A minibinder for a bacterial DUF4332 domain-containing protein

Target, the DUF4332 domain-containing protein: MGANLEAIAGFNLEILIKISGYSYILNQIYMKSSYWQIEQLPGLSQTHQEQLKSLGINNSQDLLKITKTKTNQQNLANRLKCQLQLISKWVALADLARVPSVGCDYCGLILHSGIISVKQLAETSVSSLHRQILKLQVATLQRNDLCPSPDLVQTWINEAKIISN

Starting minibinder, 89 residues: SKLDELSLKEKLEMVRVLMEAVMPYIESRSEMAVNSKEMIKAQNKALRKARKALEKYAKKHGLSEAIVDGIMEQFKMVLEKYGVVHLNN

A model of the two together, with the target as the first chain:
């Protein structure tokens, strides 16, 4: 595989894609919200996943559609016979996961940093969020080499601003 | 013939054949959950179509299999950068 990259050293397909105009189409796709299967969201038990699916809630988009208001969230909590706080947590995770560079990989980390929505993420400073994540990662994993870089955090925030508008 | 010997028009034709091969998937992917079995199957089918289209282009222009492999790796990286595909590590 490394030898194949050397065979095209100096060739840049992405520049050609930009010149051709196809990057406009790719950007439209990238700026759309991402939606995930219920099983991919962190923090849901298998029982809760099955309960949601029995109600026709199969992915994070379905969940967000039925929980647009606090009243909607309370109604779902009543149907599932669980606490409103749990529904609110699921909604926050599903909302944050809409950001393409966040997804299901980082939505939990961002939530634990104190950010509960894409709107809030869009208004957060890169340095403040990165420092909070470093503090959490060092305290729990003792491995800062796996911490999201400031550049990745900036990407999260930039994408959140686009999606929240 | 070398990759560098291709004209701009020929290089843009390369882009066209790659992009047209994946366009049906691109147009439909927003209806699928990310990393679902359905999406993974569809993206892999689209990438196979793109490779076949590139191989045909490469045969026409005398490009080696190593060049095809390299171009496909760059194409996958671009698609992943734009969130079109989700490649396994």
């Amino acid at each position: 595989m490394g030898a194949n990259l050397e065979a095209i050293a100096g060739f840049n397909l992405e520049i050609l894609i930009k010149i051709s105009g196809y990057s406009y189409i790719l950007n439209q796709i990238y700026m759309k919200s991402s939606y995930w299967q219920i099983e991919q969201l962190p923090g849901l038990s298998q029982t809760h996943q099955e309960q949601l699916k029995s109600l026709g809630i199969n992915n994070s988009q379905d969940l967000l559609k039925i929980t647009k208001t606090k009243t909607n969230q309370q109604n779902l909590a009543n149907r599932l016979k669980c606490q409103l706080q749990l529904i609110s947590k699921w909604v926050a995770l599903a909302d944050l996961a809409r950001v393409p560079s966040v997804g299901c990989d980082y939505c939990g980390l961002i939530l634990h940093s104190g950010i509960i929505s894409v709107k809030q993420l869009a208004e957060t400073s890169v340095s403040s969020l990165h420092r909070q994540i470093l503090k959490l990662q060092v305290a729990t994993l003792q491995r800062n080499d796996l911490c999201p870089s400031p550049d990745l955090v900036q990407t999260w925030i930039n994408e959140a601003k686009i999606i929240s508008n | 013939s070398k990759l560098d010997e291709l004209s701009l028009k020929e290089k843009l034709e390369m882009v066209r054949v790659l992009m047209e091969a994946v366009m049906p998937y691109i147009e439909s992917r927003s209806e699928m959950a990310v990393n679902s079995k359905e999406m993974i199957k569809a993206q892999n089918k689209a990438l196979r179509k793109a490779r076949k289209a590139l191989e045909k282009y490469a045969k026409k222009h005398g490009l080696s299999e190593a060049i095809v492999d390299g171009i496909m790796e760059q194409f996958k990286m671009v698609l992943e950068k734009y969130g079109v595909v989700h490649l396994n590590n």

The site is largely helical and hydrophobic. Binder helices 1 and 3 cover target I8, F11, L13, L16, I17, Y22, L26 and I29, while a binder loop runs beside target S34 to Q37. Structures are predicted, and each change's effect on binding is computed rather than measured. Every trial starts from the best design so far, called the template.

Trial 1, A33→P + G70→A, is predicted to be advantageous. The loop proline stays against target W36 and trades Q37 for N59. In helix 3, alanine rests on target I8, which glycine only grazed, although binder D69 loses its hydrogen bond to target N4. Both changes may steady the backbone, but their contributions cannot be separated. The pair enters the template.

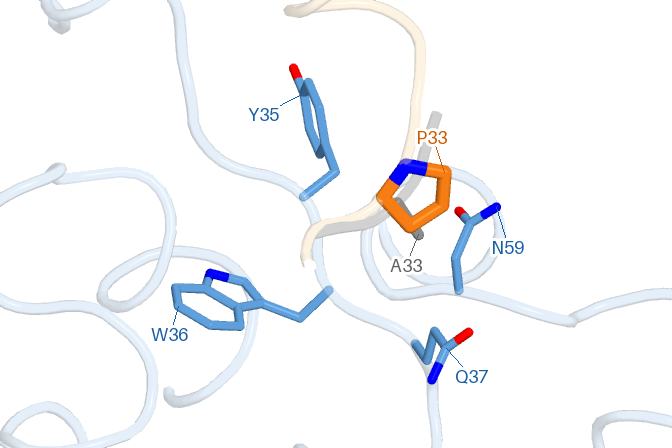
A33→P near target Y35, W36, Q37 and N59, with the old side chain gray, the new one orange and target residues blue. Each close-up shows one of several predicted models, with close polar atoms joined by dashes; the description keeps to bonds found in a majority of the models.

Trial 2, I71→M + L79→I, ranks far lower and is discarded. These helix 3 residues only brush the target, position 71 at I8, F11 and L13, and position 79 at L26. The variant cannot be placed reliably, so contacts do not explain the loss.

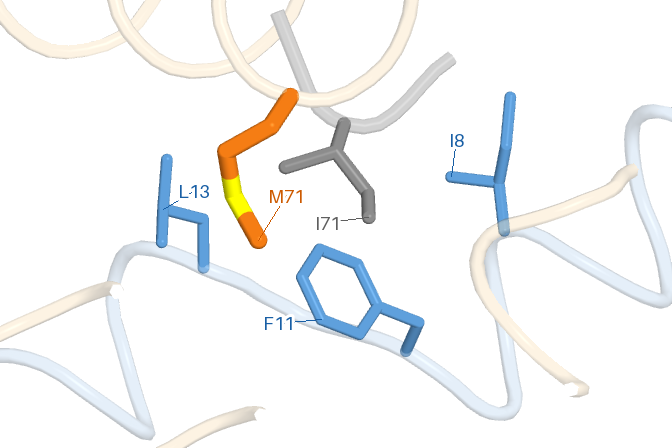
I71→M beside target I8, F11 and L13.

With I26→L in trial 3, the modelled interface improves. This helix 1 position meets target I29 either way, but contacts appear elsewhere: binder L79, Y82 and V84 now reach target L26, S23 and I29, respectively. Leucine's different branching may let this region settle closer. The change is kept.

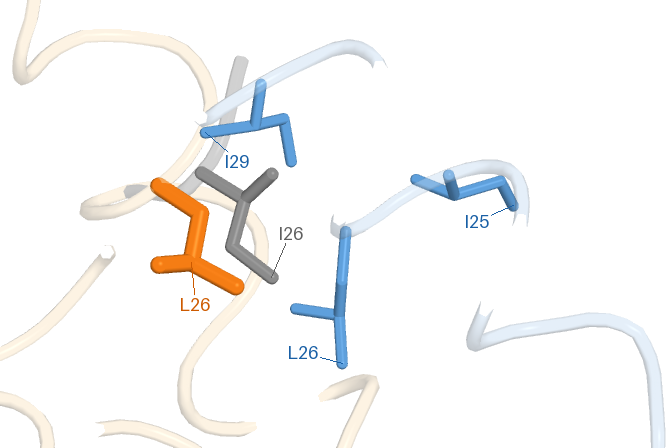
Binder I26→L with target I25, L26 and I29.

Trial 4, K11→R, leaves computed binding about level. Arginine preserves the positive charge in helix 1 and the contact with target L16, but leaves target F11, while binder L12 loses target L16. The template keeps lysine.

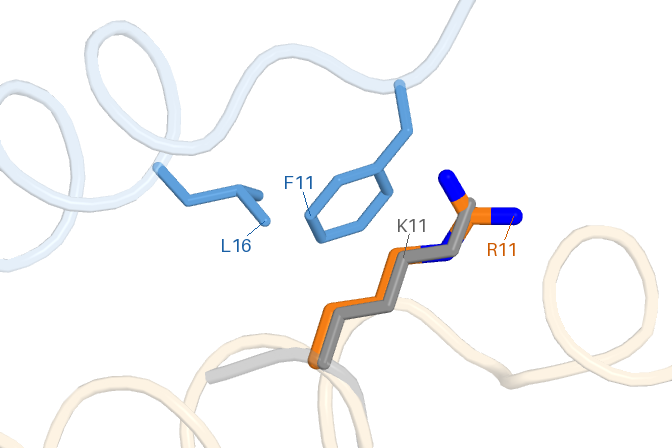
K11→R next to target F11 and L16.

Trial 5, F75→W + Y82→K, is predicted to be severely damaging. In the template's helix 3, F75 lies against target L13 and I17, and Y82 against target S23, L26 and N27. The variant has no dependable binding arrangement and is dropped. Crowding by tryptophan, loss of the tyrosine ring, or both could be responsible.

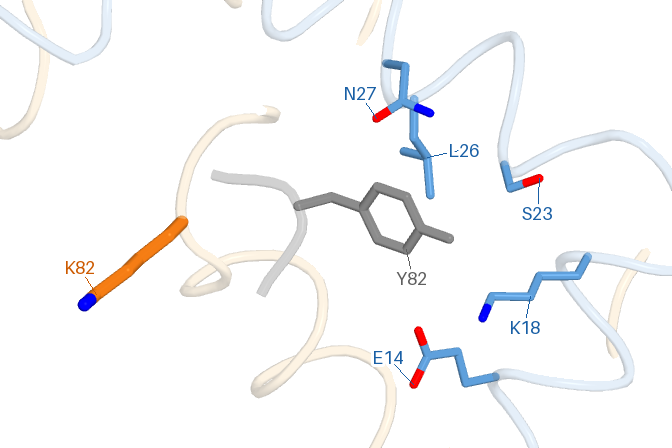
Y82→K, with the variant laid onto the template's pose, near target E14, K18, S23, L26 and N27.

Trial 6, V34→I + V78→I, ranks about the same. Loop position 34 still touches target S34 and W36, and keeps its hydrogen bonds to target Y35 and Q40, which use the binder's backbone. In helix 3, position 78 adds target L13 to E14 and I17. Neither change is adopted.

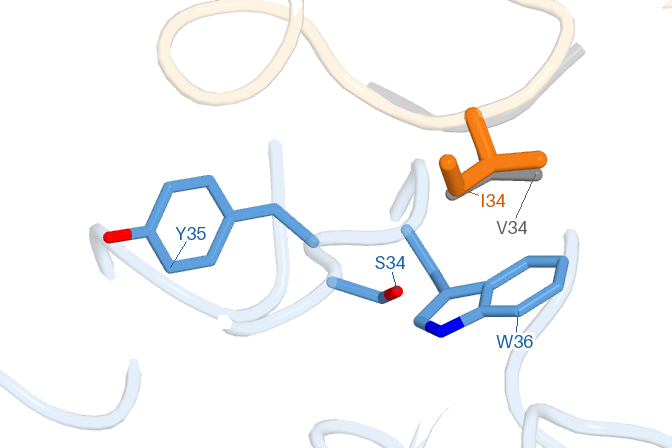
V34→I alongside target S34, Y35 and W36.

V78→I alone, in trial 7, is predicted to be tolerated without benefit. The extra carbon again reaches target L13, but valine apparently covers target E14 and I17 well enough. The template stands.

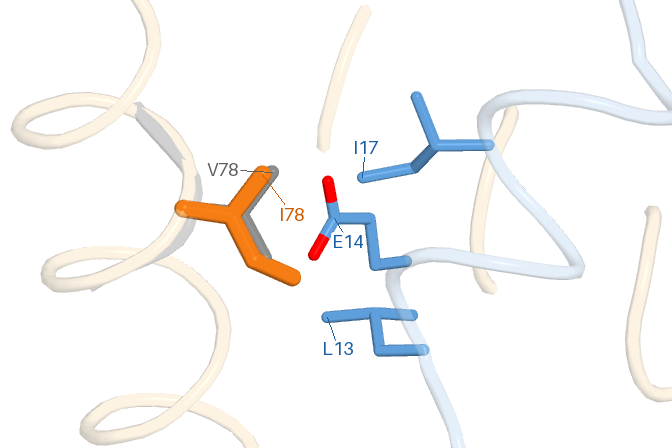
V78→I facing target L13, E14 and I17.

After F75→L in trial 8, computed binding hardly moves. Leucine holds target L13 and gives up I17, suggesting that a smaller hydrophobic side chain can stand in for the ring. Phenylalanine stays in the template.

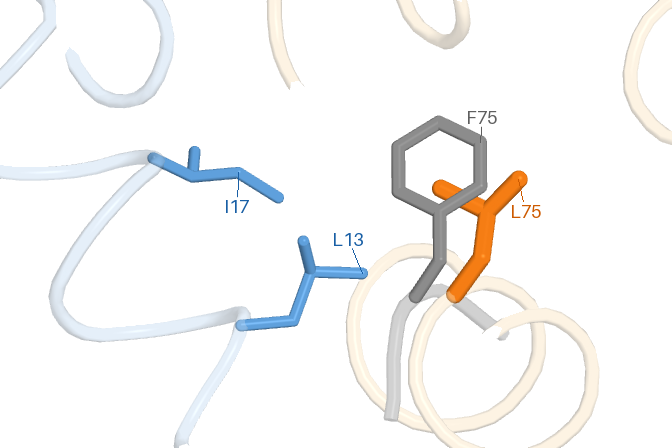
F75→L with target L13 and I17.

Trial 9, A66→E, ranks level with the template and is not kept. Alanine in helix 3 only skims target A7, whereas glutamate lies against it and hydrogen-bonds to target N4. Binder A70 also gains target L5. At this edge of the site, a new hydrogen bond may merely replace one to water.

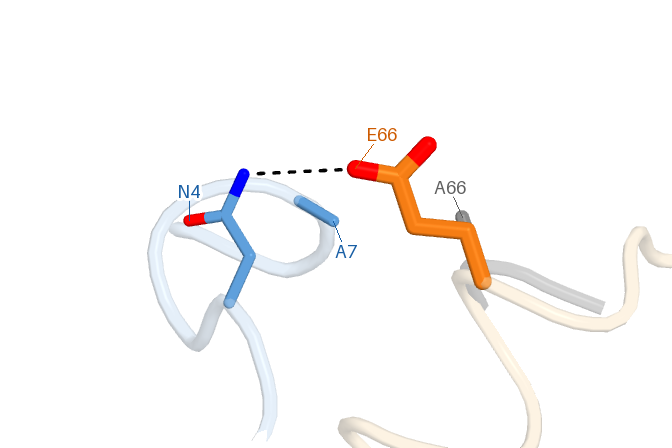
A66→E near target N4 and A7.

D69→E, in trial 10, is predicted to be neutral. The longer acidic side chain in helix 3 makes fuller contact with target N4, which again seems to offer little. Aspartate is retained.

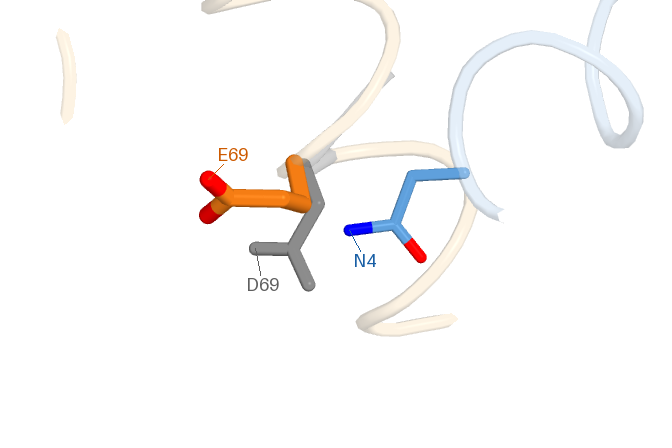
D69→E beside target N4.

In trial 11, M19→I + E31→K, computed binding goes down. Both sit in helix 1. Methionine spans target Y22 and L26, but isoleucine reaches only Y22, and position 31 loses its backbone hydrogen bond to target Y35. Binder F75 also leaves target I17, while binder Y82 gains target E14. Shorter reach or charge reversal could be at fault, and both changes are discarded.

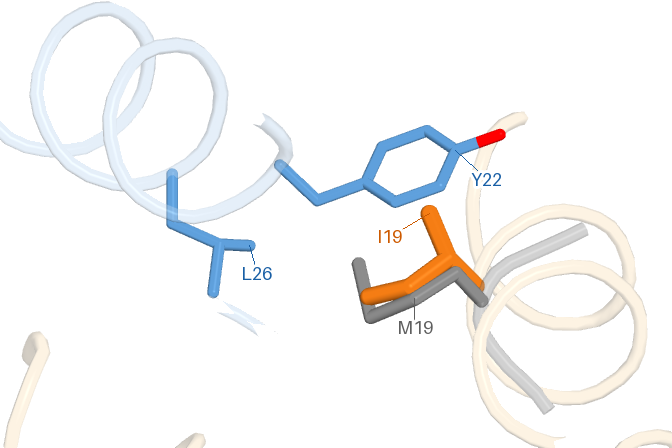
Binder M19→I with target Y22 and L26.

With F75→Y + L79→K in trial 12, the modelled interface deteriorates sharply. Tyrosine keeps target L13 but loses I17, and lysine abandons leucine's contact with target L26. The binder shifts: its I71 and Q74 gain target F11, while its L3, M14 and R29 lose target I8, F11 and I29, respectively. A hydroxyl or a charge is probably costly to bury on this hydrophobic face, though neither is tested alone. The template is unchanged.

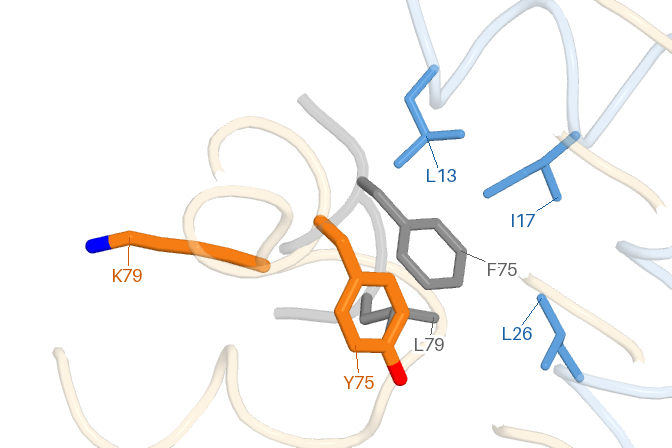
F75→Y + L79→K opposite target L13, I17 and L26.

Trial 13, S30→N, ranks higher and becomes the template. Near the end of helix 1, serine and asparagine both sit against target K32. The larger amide may suit that polar neighbor, but the contacts show no clear reason for the gain.

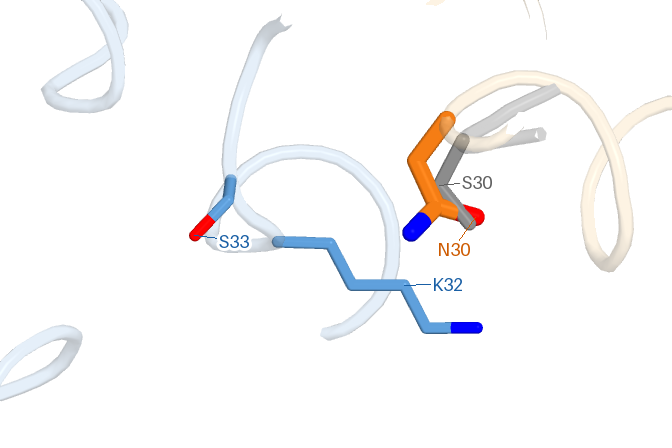
Binder S30→N near target K32 and S33.

For trial 14, V84→S, computed binding goes down steeply. Valine, in the loop after helix 3, covers target I29 and Y30, while serine makes no lasting contact. Binder L26, R29 and Y82 pick up target Y30, but binder R29, F75 and L79 lose target I29, I17 and L26, respectively. A hydrophobic side chain here seems to anchor the surrounding interface, and valine stays.

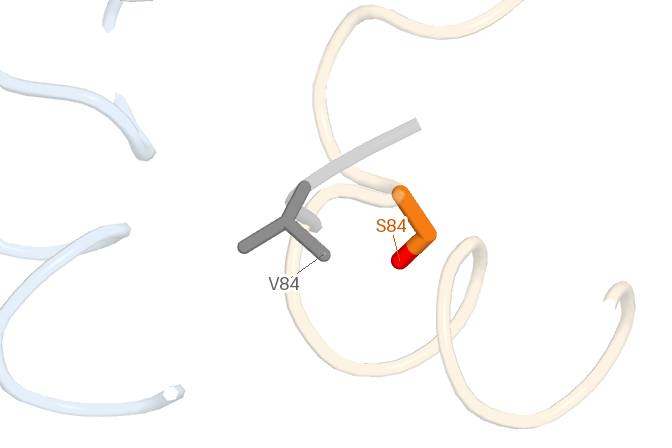
V84→S, with the old binder laid onto the new pose and no target residue near enough to draw.

Trial 15, V78→I + V84→L, is predicted to be tolerated, with no net gain. Leucine keeps target I29 and Y30 and adds target L26, and isoleucine again adds target L13. Against this, binder R29 loses target I29 and binder F75 loses target I17. Hydrophobicity at position 84 appears to matter more than exact size. The template keeps both valines.

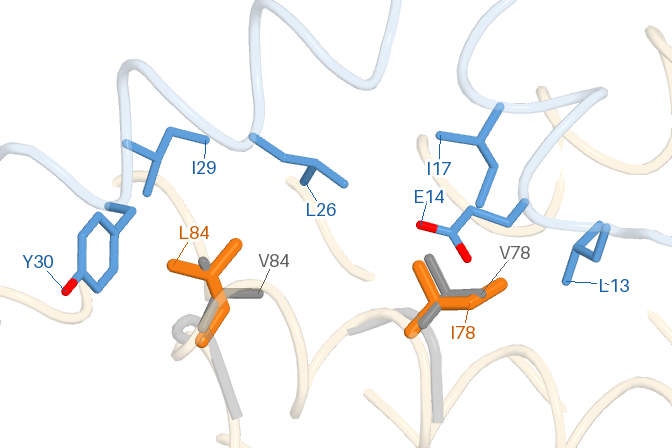
V78→I + V84→L with target L13, E14, I17, L26, I29 and Y30.

Trial 16, L12→E, ranks much like the template and is not adopted. Leucine in helix 1 touches target L16, I19 and S20, whereas glutamate only grazes the last two. Binder Y82 gains a hydrogen bond to target S23, and binder I71 loses target I8. Leucine's contacts here may be dispensable, or offset by the new bond.

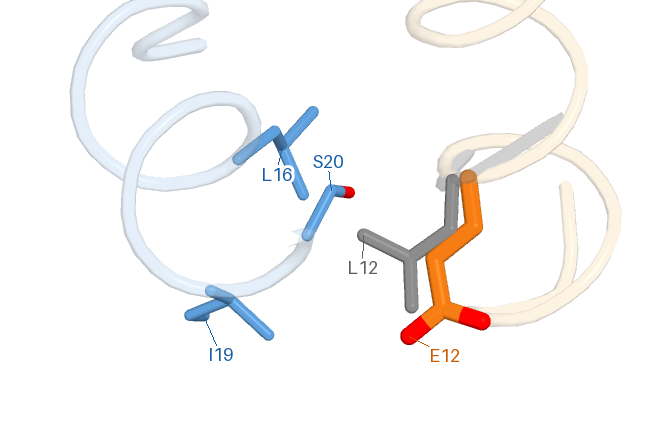
L12→E beside target L16, I19 and S20.

The best design comes from trial 13 and carries I26→L + S30→N + A33→P + G70→A. It ranks far higher than the start, and its interface is predicted with confidence.

Final sequence: SKLDELSLKEKLEMVRVLMEAVMPYLESRNEMPVNSKEMIKAQNKALRKARKALEKYAKKHGLSEAIVDAIMEQFKMVLEKYGVVHLNN

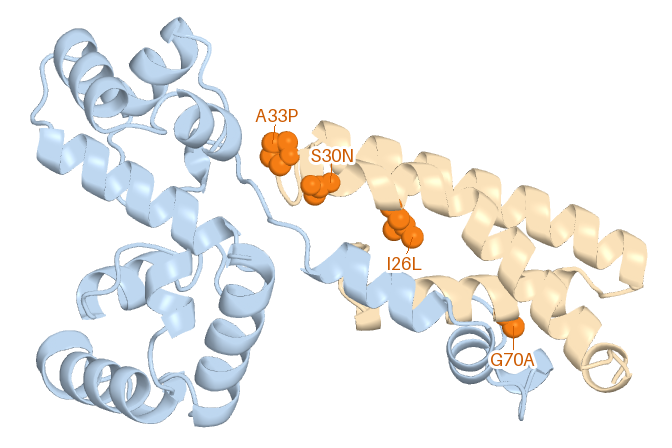
The final complex, with the target pale blue, the binder pale orange and side chains that differ from the start as orange spheres.

Against this target, the predictions favor a broad hydrophobic face. Binder L3, M14, V15, L18, M19 and M23 cover the stretch from target I8 to L26, joined from helix 3 by I67, I71, F75, V78, L79 and Y82. Phenylalanine or leucine serves at binder position 75, valine or isoleucine at 78, and valine or leucine at 84, over target I29 and Y30. Polar contacts complete the modelled interface: the backbone of binder V34 bonds to target Y35 and Q40, binder Q74 bonds to the backbone of target F11 and L13, and binder K81 forms a salt bridge with target E14.

The predicted gains come from modest changes to the binder: leucine at 26, asparagine at 30, and proline at 33 together with alanine at 70. Longer side chains at 66, 69 or 78 add contacts without computed benefit. The predictions argue most directly against serine at 84. They also disfavor, as pairs, tryptophan at 75 with lysine at 82, tyrosine at 75 with lysine at 79, and isoleucine at 19 with lysine at 31. Even methionine at 71 with isoleucine at 79 fares badly, which suggests that this face needs a fitting shape as well as hydrophobic side chains.